# Substitutions in a minibinder against a Panacea domain-containing protein

The target was a Panacea domain-containing protein from Micrococcaceae.

Target sequence: MAHTDLSSKAANLAQLIFDKLSGAAPLETIKLQKLMYYCQAWSWAIRNRGMFSDAVQAWKHGPVVASLYYEHRQLVVLPKEWEIGDAAAVPAADAELADAVLELYGGRSGWALRDLTHKEDPWVDAWAESNNGAKRGFEISTESMRDYYAKRLKK

Starting binder: MDEEFRKALEVLRDEVQEYKDSDPDDELAESTLEKIEEMLEEDPSLEDLNDLIDLLDKFIKQREGEPSKAMNSALAVIFVAAMEKEAQ

Backbone model:
């Protein structure tokens, strides 16, 4: 699979999510990944731009920011002292939208979020186009994220 | 086999066994238990991991409830194992 270095914007956003959610219980790595996806997808839907440049890929078990995955691979939960970015460097507009995303999704387990992404067109369509994963690391397009979640705003 | 992974399988087995005990004719619970027992005996392939995840997904949806905290934690271990093999 294609692998690129984690961007500073993605690292800073991941740190912000971690800082907000890791208090009472350890944050699952899978949950972090799905929340990163939803931040990016809703940013495209609401603002017609993303929060980071890193690709979102369709993996068997849902969307993955592959550059971020390689920073937490083999980990089930993130350690208490996990630091990969500067949460304070997240632009205020991005942080505000991230807060809204966490309000909607942050209470769900990684399993529940993975299951939710499996029912939504951006992952479903990318997975099918990848021939069910035969094309490894297949990218979920920004257009697919924008178009699908924009329709959910009208509901 | 990694000890964290073995413990996760044992948690999943115990959770599914509890349902099987309350409904002995539950074929999905029986198939899920059989898969877990096979994986406890031999290091699983990616196919084994994905097959187990598919069985567990059906098992959870059939009951319409939320998994317990222990089950969620064990599922996270299984997911990471599958994603690690996918990443290779």
């Amino acid at each position: 699979m294609a692998h690129t270095d984690l961007s500073s914007k993605a690292a800073n956003l991941a740190q912000l999510i971690f800082d907000k959610l890791s208090g009472a219980a350890p944050l699952e790595t899978i949950k972090l990944q799905k929340l990163m996806y939803y931040c990016q997808a809703w940013s495209w839907a609401i603002r017609n731009r993303g929060m980071f440049s890193d690709a979102v890929q369709a993996w068997k078990h849902g969307p993955v920011v592959a550059s971020l995955y390689y920073e937490h691979r083999q980990l089930v939960v993130l350690p208490k002292e996990w630091e990969i970015g500067d949460a304070a460097a997240v632009p205020a507009a991005d942080a505000e939208l991230a807060d809204a995303v966490l309000e909607l999704y942050g209470g769900r387990s990684g399993w529940a979020l993975r299951d939710l992404t499996h029912k939504e067109d951006p992952w479903v369509d990318a997975w099918a186009e990848s021939n069910n994963g035969a094309k490894r690391g297949f990218e979920i397009s920004t257009e697919s994220m924008r178009d699908y979640y924009a329709k959910r705003l009208k509901k | 086999m990694d000890e964290e992974f073995r413990k996760a399988l044992e948690v999943l087995r115990d959770e599914v066994q509890e349902y099987k005990d309350s409904d002995p004719d539950d074929e999905l619970a029986e198939s899920t238990l059989e898969k877990i027992e096979e994986m406890l005996e031999e290091d699983p392939s990616l196919e084994d991991l994905n097959d187990l995840i598919d069985l567990l997904d059906k098992f959870i949806k059939q009951r319409e409830g939320e998994p317990s905290k222990a089950m969620n934690s064990a599922l996270a271990v299984i997911f990471v194992a599958a994603m690690e093999k996918e990443a290779q």

All structures and effects on binding here were computed predictions, not measurements.

## 1. E84P

Binder Glu84, in helix 4, hydrogen-bonded to target Tyr69 and Gln74, formed a salt bridge with Arg73, and lay against Arg73 and Gln74. E84P was predicted to make binding much weaker. Proline touched Trp59 but kept only a backbone hydrogen bond to Tyr69, and several other binder residues lost contacts. Lacking an amide hydrogen, it probably distorted the helix.

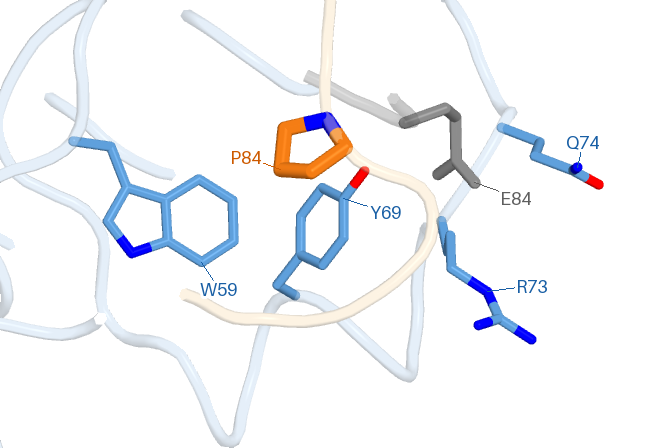
E84P with target Trp59, Tyr69, Arg73 and Gln74, showing the old side chain in gray, the new in orange and target residues in blue. These views use one predicted model apiece and draw its polar contacts as dashes; the text goes by what most predictions agree on, which may be fewer bonds.

## 2. E30R and D57E

Binder Glu30, in helix 2, had no stable target contact. Asp57, in helix 3, touched target Trp111 and paired with Arg114, close to the like-charged Asp115. With E30R and D57E, predicted affinity stayed about level. Arg30 made no lasting contact, and Glu57 reproduced both the attraction and the likely repulsion of aspartate. A salt bridge also appeared between binder Asp54 and target Lys60.

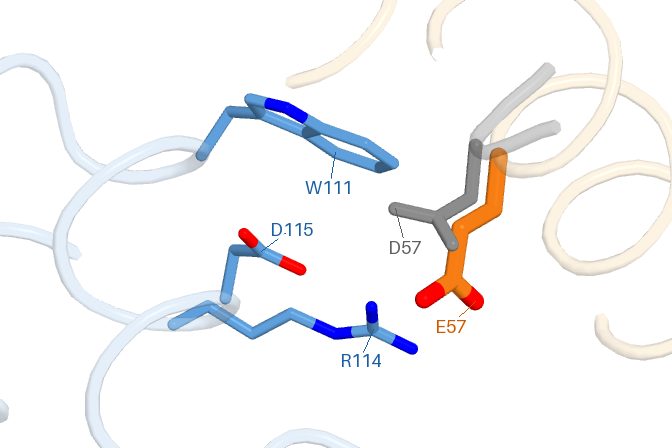
D57E with target Trp111, Arg114 and Asp115.

## 3. Q88R

The binder's terminal Gln88 made a backbone hydrogen bond to target Arg136. Against the parent sequence, meaning the best design so far, Q88R was predicted to be roughly equivalent. Arg88 rested on Arg136 without that bond, and the added packing may have offset the like charges.

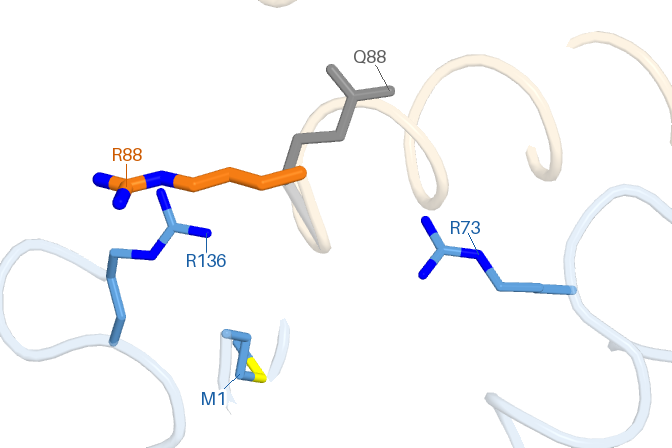
Q88R with target Met1, Arg73 and Arg136.

## 4. E86S

Binder Glu86, in helix 4, lay against target Trp59 and Lys60, hydrogen-bonded to the Lys60 backbone, and used its own backbone to bond to Arg136. When E86S was introduced, the modelled complex was far weaker. Only the Arg136 bond survived, and binder Ala87 lost contact with Trp59. Serine was presumably too short to reach.

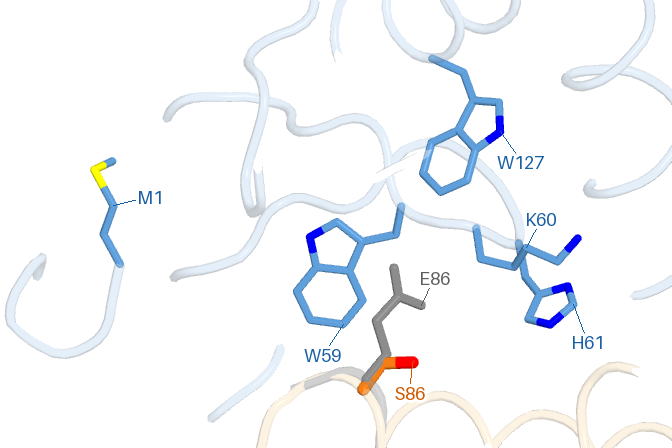
E86S with target Met1, Trp59, Lys60, His61 and Trp127.

## 5. E86D

E86D shortened the same side chain, which spanned target Trp59 and Lys60, while keeping its charge. The predicted outcome was a decline in binding. Asp86 gained a salt bridge to Arg136 but left Trp59 and Lys60, and binder residues 84 and 88 lost backbone hydrogen bonds. Charge apparently could not replace reach.

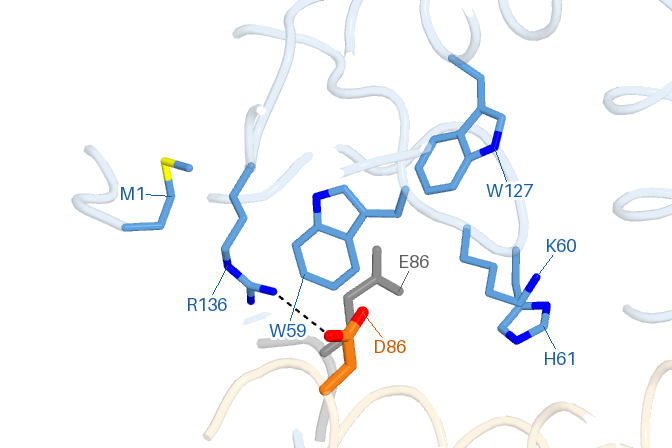
E86D with target Met1, Trp59, Lys60, His61, Trp127 and Arg136.

## 6. D23N and D54E

Binder Asp23, in a loop, had no stable target contact, and Asp54, in helix 3, only grazed target Lys60. Together, D23N and D54E made predicted binding stronger, and this variant became the parent sequence. Neither new residue held a lasting contact, so the interface offered no explanation, and neither substitution could be credited alone.

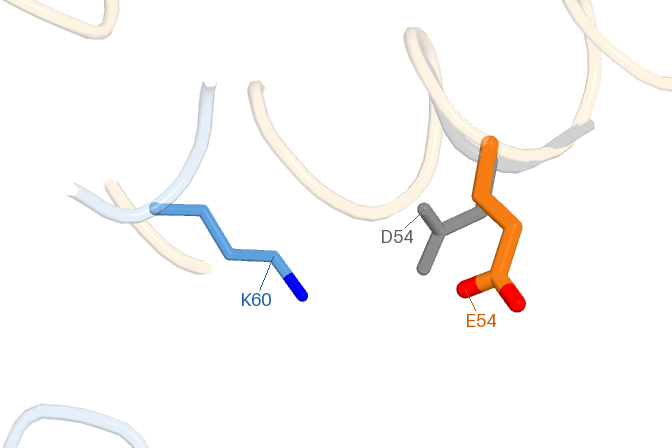
D54E with target Lys60.

## 7. E86Q

E86Q kept the length of binder Glu86, against target Trp59 and Lys60, but removed its charge. Affinity was expected to fall sharply. Gln86 retained both hydrogen bonds yet lost its packing on those residues, while target Trp111 traded binder Ile53 for Pro67. Together with serine and aspartate, this suggested that both length and negative charge mattered beside Lys60.

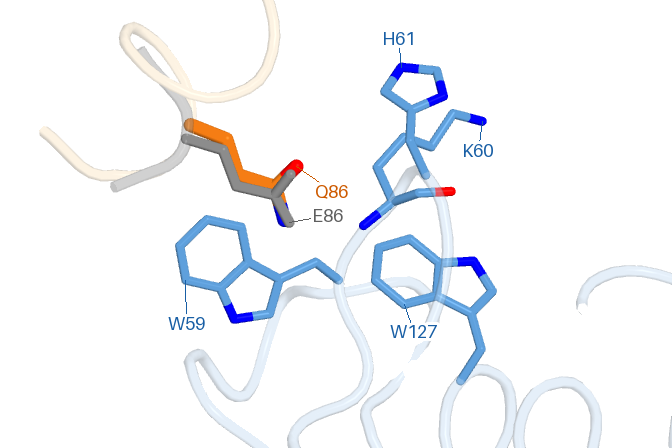
E86Q with target Trp59, Lys60, His61 and Trp127.

## 8. E84L

E84L replaced the binder glutamate that bonded to target Tyr69, Arg73 and Gln74. It was predicted to bind better than the parent sequence and was carried forward. Leu84 gave up every polar bond but still lay against Arg73 and Gln74, while binder Ile53 lost contact with Trp111. Those bonds thus seemed dispensable: leucine probably covered the nonpolar parts of the two target side chains and, unlike proline, supported the helix.

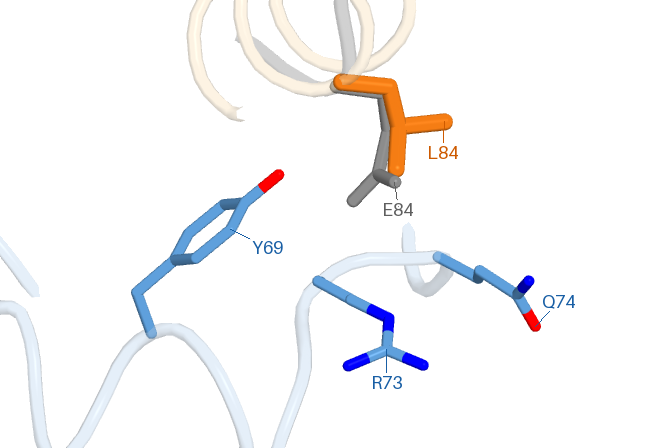
E84L with target Tyr69, Arg73 and Gln74.

## 9. D57T

In the current parent sequence, binder Asp57 touched target Trp111 and sat near Asp115, no longer paired with Arg114. When D57T was introduced, the modelled complex was tighter, giving a new parent sequence. Thr57 both touched and hydrogen-bonded to Trp111. Binder Glu54 now paired with Arg114, and binder Lys61 settled against Trp111. Relief of repulsion from Asp115 and a closer fit to the tryptophan probably both helped.

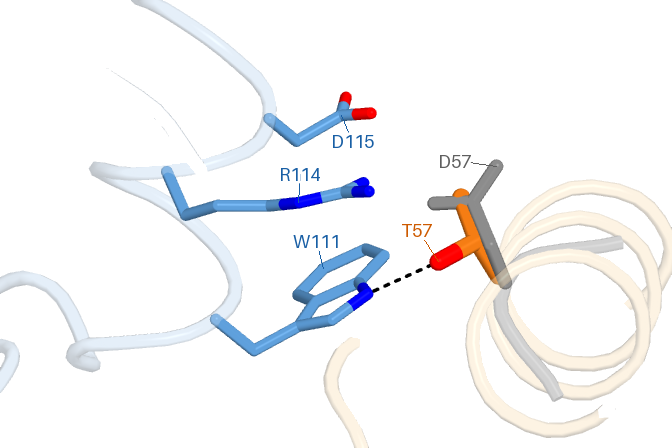
D57T with target Trp111, Arg114 and Asp115.

## 10. N72D

N72D altered a helix 4 asparagine of the binder that hydrogen-bonded to target Glu28. The predicted result was essentially no change in binding. Asp72 lost the bond and put a like charge near Glu28, so this contact seemed to contribute little.

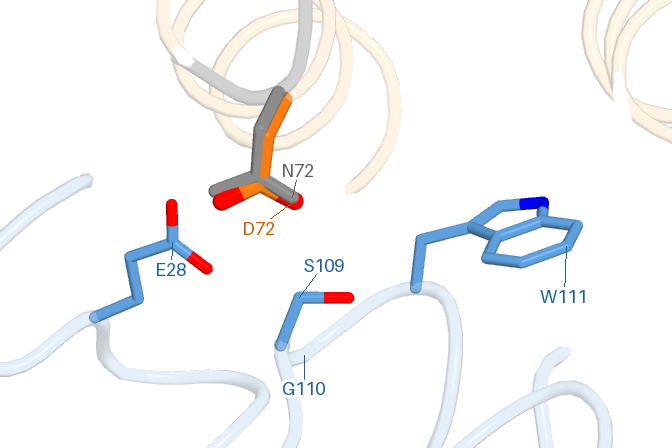
N72D with target Glu28, Ser109, Gly110 and Trp111.

## 11. A76S

Binder Ala76, in helix 4, rested against target Glu28. A76S made no appreciable difference to predicted binding. Serine hydrogen-bonded to Glu28, perhaps gaining no more than it cost to displace water from both groups.

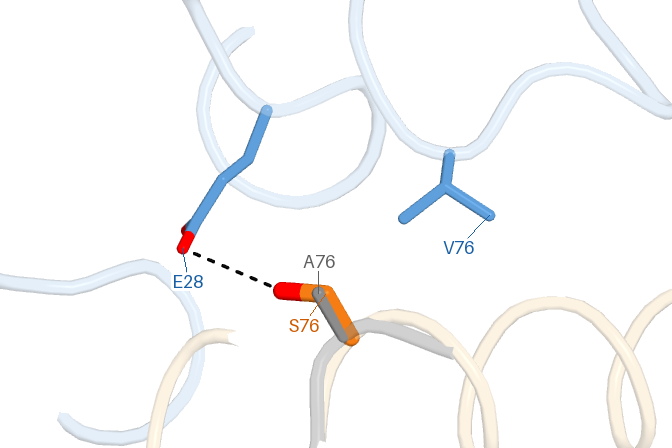
A76S with target Glu28 and Val76.

## 12. K58E

Binder Lys58, in helix 3, had no stable target contact. With K58E, affinity was expected to stay about the same. Glu58 also stayed clear of the target, which probably explained why the charge reversal was tolerated.

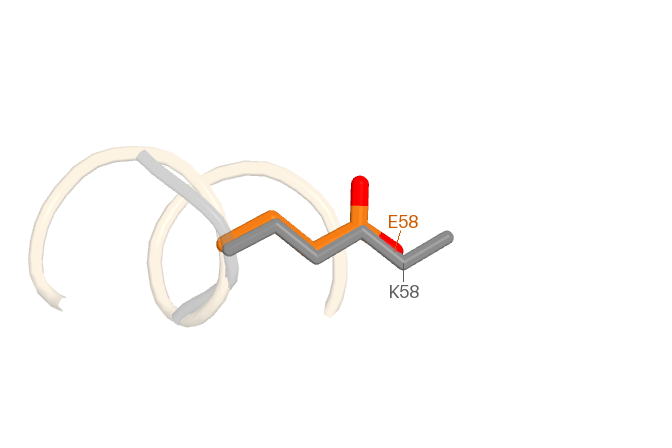
K58E, with no target residue close enough to be drawn.

## 13. T57S and K61H

Binder Thr57 and Lys61, in helix 3, both lay against target Trp111. Thr57 also hydrogen-bonded to it, while Lys61 paired with Asp115 near the like-charged Lys119. Relative to the parent sequence, T57S with K61H was predicted to be far worse. Ser57 touched Trp111 without the hydrogen bond, His61 held no stable contact, and binder Pro67 and Asn72 lost theirs. A loosened hold on Trp111 and Asp115 was the likely cause, though the two substitutions could not be separated.

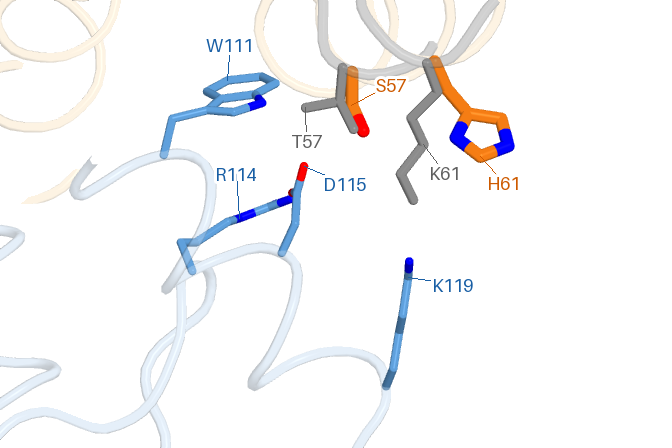
T57S and K61H with target Trp111, Arg114, Asp115 and Lys119.

## 14. T57S and N72D

Binder Thr57 touched and hydrogen-bonded to target Trp111, and Asn72 bonded to Glu28. When T57S and N72D were introduced, the modelled complex was weaker. Ser57 kept both kinds of contact, while Asp72 traded its bond for a like-charge approach. Since N72D alone had been neutral, the missing threonine methyl was the likelier cause, perhaps through a looser fit, although the contacts did not show this.

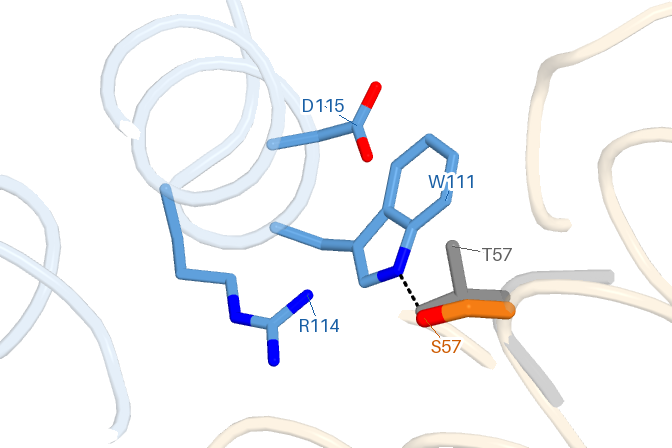
T57S with target Trp111, Arg114 and Asp115.

## 15. A82L

A82L enlarged a helix 4 residue of the binder that only brushed target His61. The predicted outcome was a steep decline in binding. The variant could not be placed reliably on the target, leaving no contacts to interpret. Leucine may have been too bulky for the space beside His61.

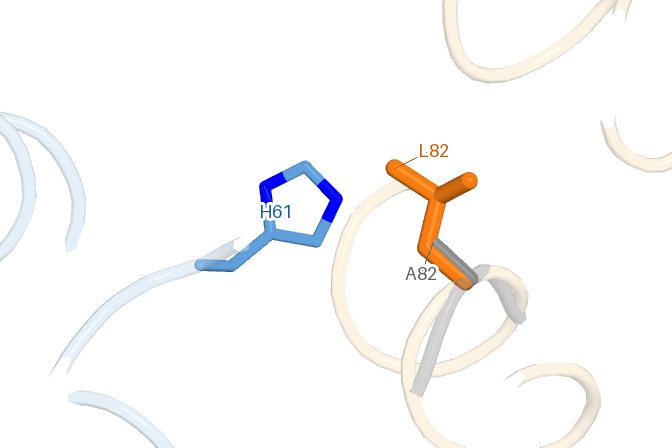
A82L with target His61.

## 16. N50K and L75M

Binder Asn50, in helix 3, touched target Lys60 and hydrogen-bonded to His61, while Leu75, in helix 4, lay against Trp111. N50K and L75M together made predicted binding much weaker, and the binding arrangement became uncertain. Lysine might have been repelled by Lys60, or methionine might have fitted Trp111 poorly, but neither was tested alone.

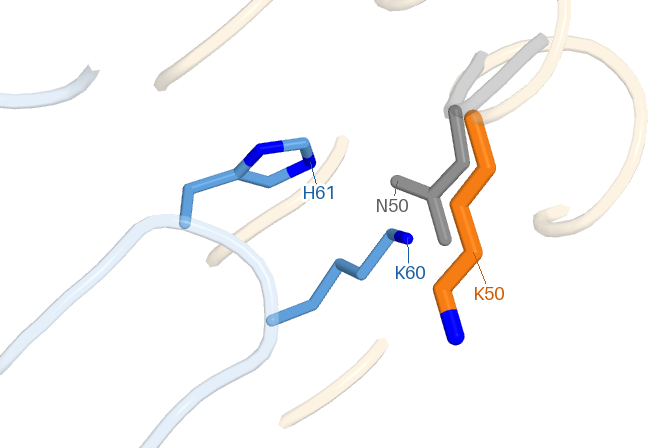
N50K laid onto the earlier design's pose, with target Lys60 and His61.

## The final design

The best design was variant 9, carrying D23N, D54E, D57T and E84L. It was predicted to bind far better than the starting binder, with a confidently modelled interface.

Final binder: MDEEFRKALEVLRDEVQEYKDSNPDDELAESTLEKIEEMLEEDPSLEDLNDLIELLTKFIKQREGEPSKAMNSALAVIFVAAMLKEAQ

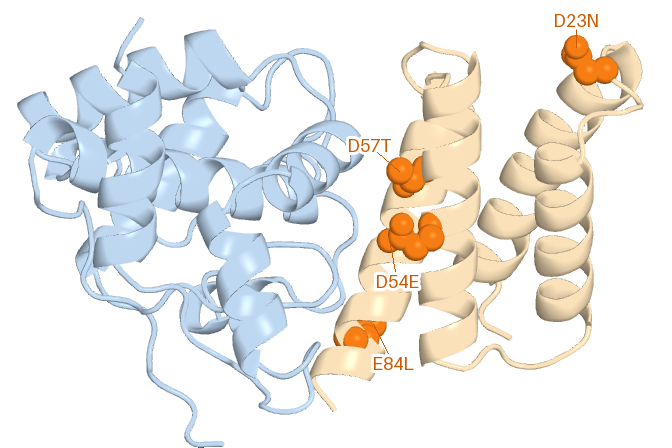
The final complex, with the target in pale blue, the binder in pale orange and side chains that differ from the start as orange spheres.

The predictions favored an interface carried by binder helices 3 and 4. Around target Trp111, they favored neutral threonine at binder position 57 over an acid and probably over serine, alongside Ile60, Lys61, Pro67, Leu75 and Phe79. Binder Glu54 and Lys61 complemented target Arg114 and Asp115.

Along helix 4, binder Val77, Phe79, Val80, Met83 and Ala87 supplied nonpolar packing, though none was varied. Position 84 did best with leucine against target Arg73 and Gln74, and position 86 with glutamate against Trp59 and Lys60. Near target His61, the predictions supported keeping binder Ala82 small and, less certainly, retaining Asn50.

They disfavored proline at binder position 84, shorter or neutral side chains at 86, bulk at 82, and the pairs T57S with K61H and N50K with L75M. The substitutions tried at 30, 58, 72, 76 and 88 made little predicted difference.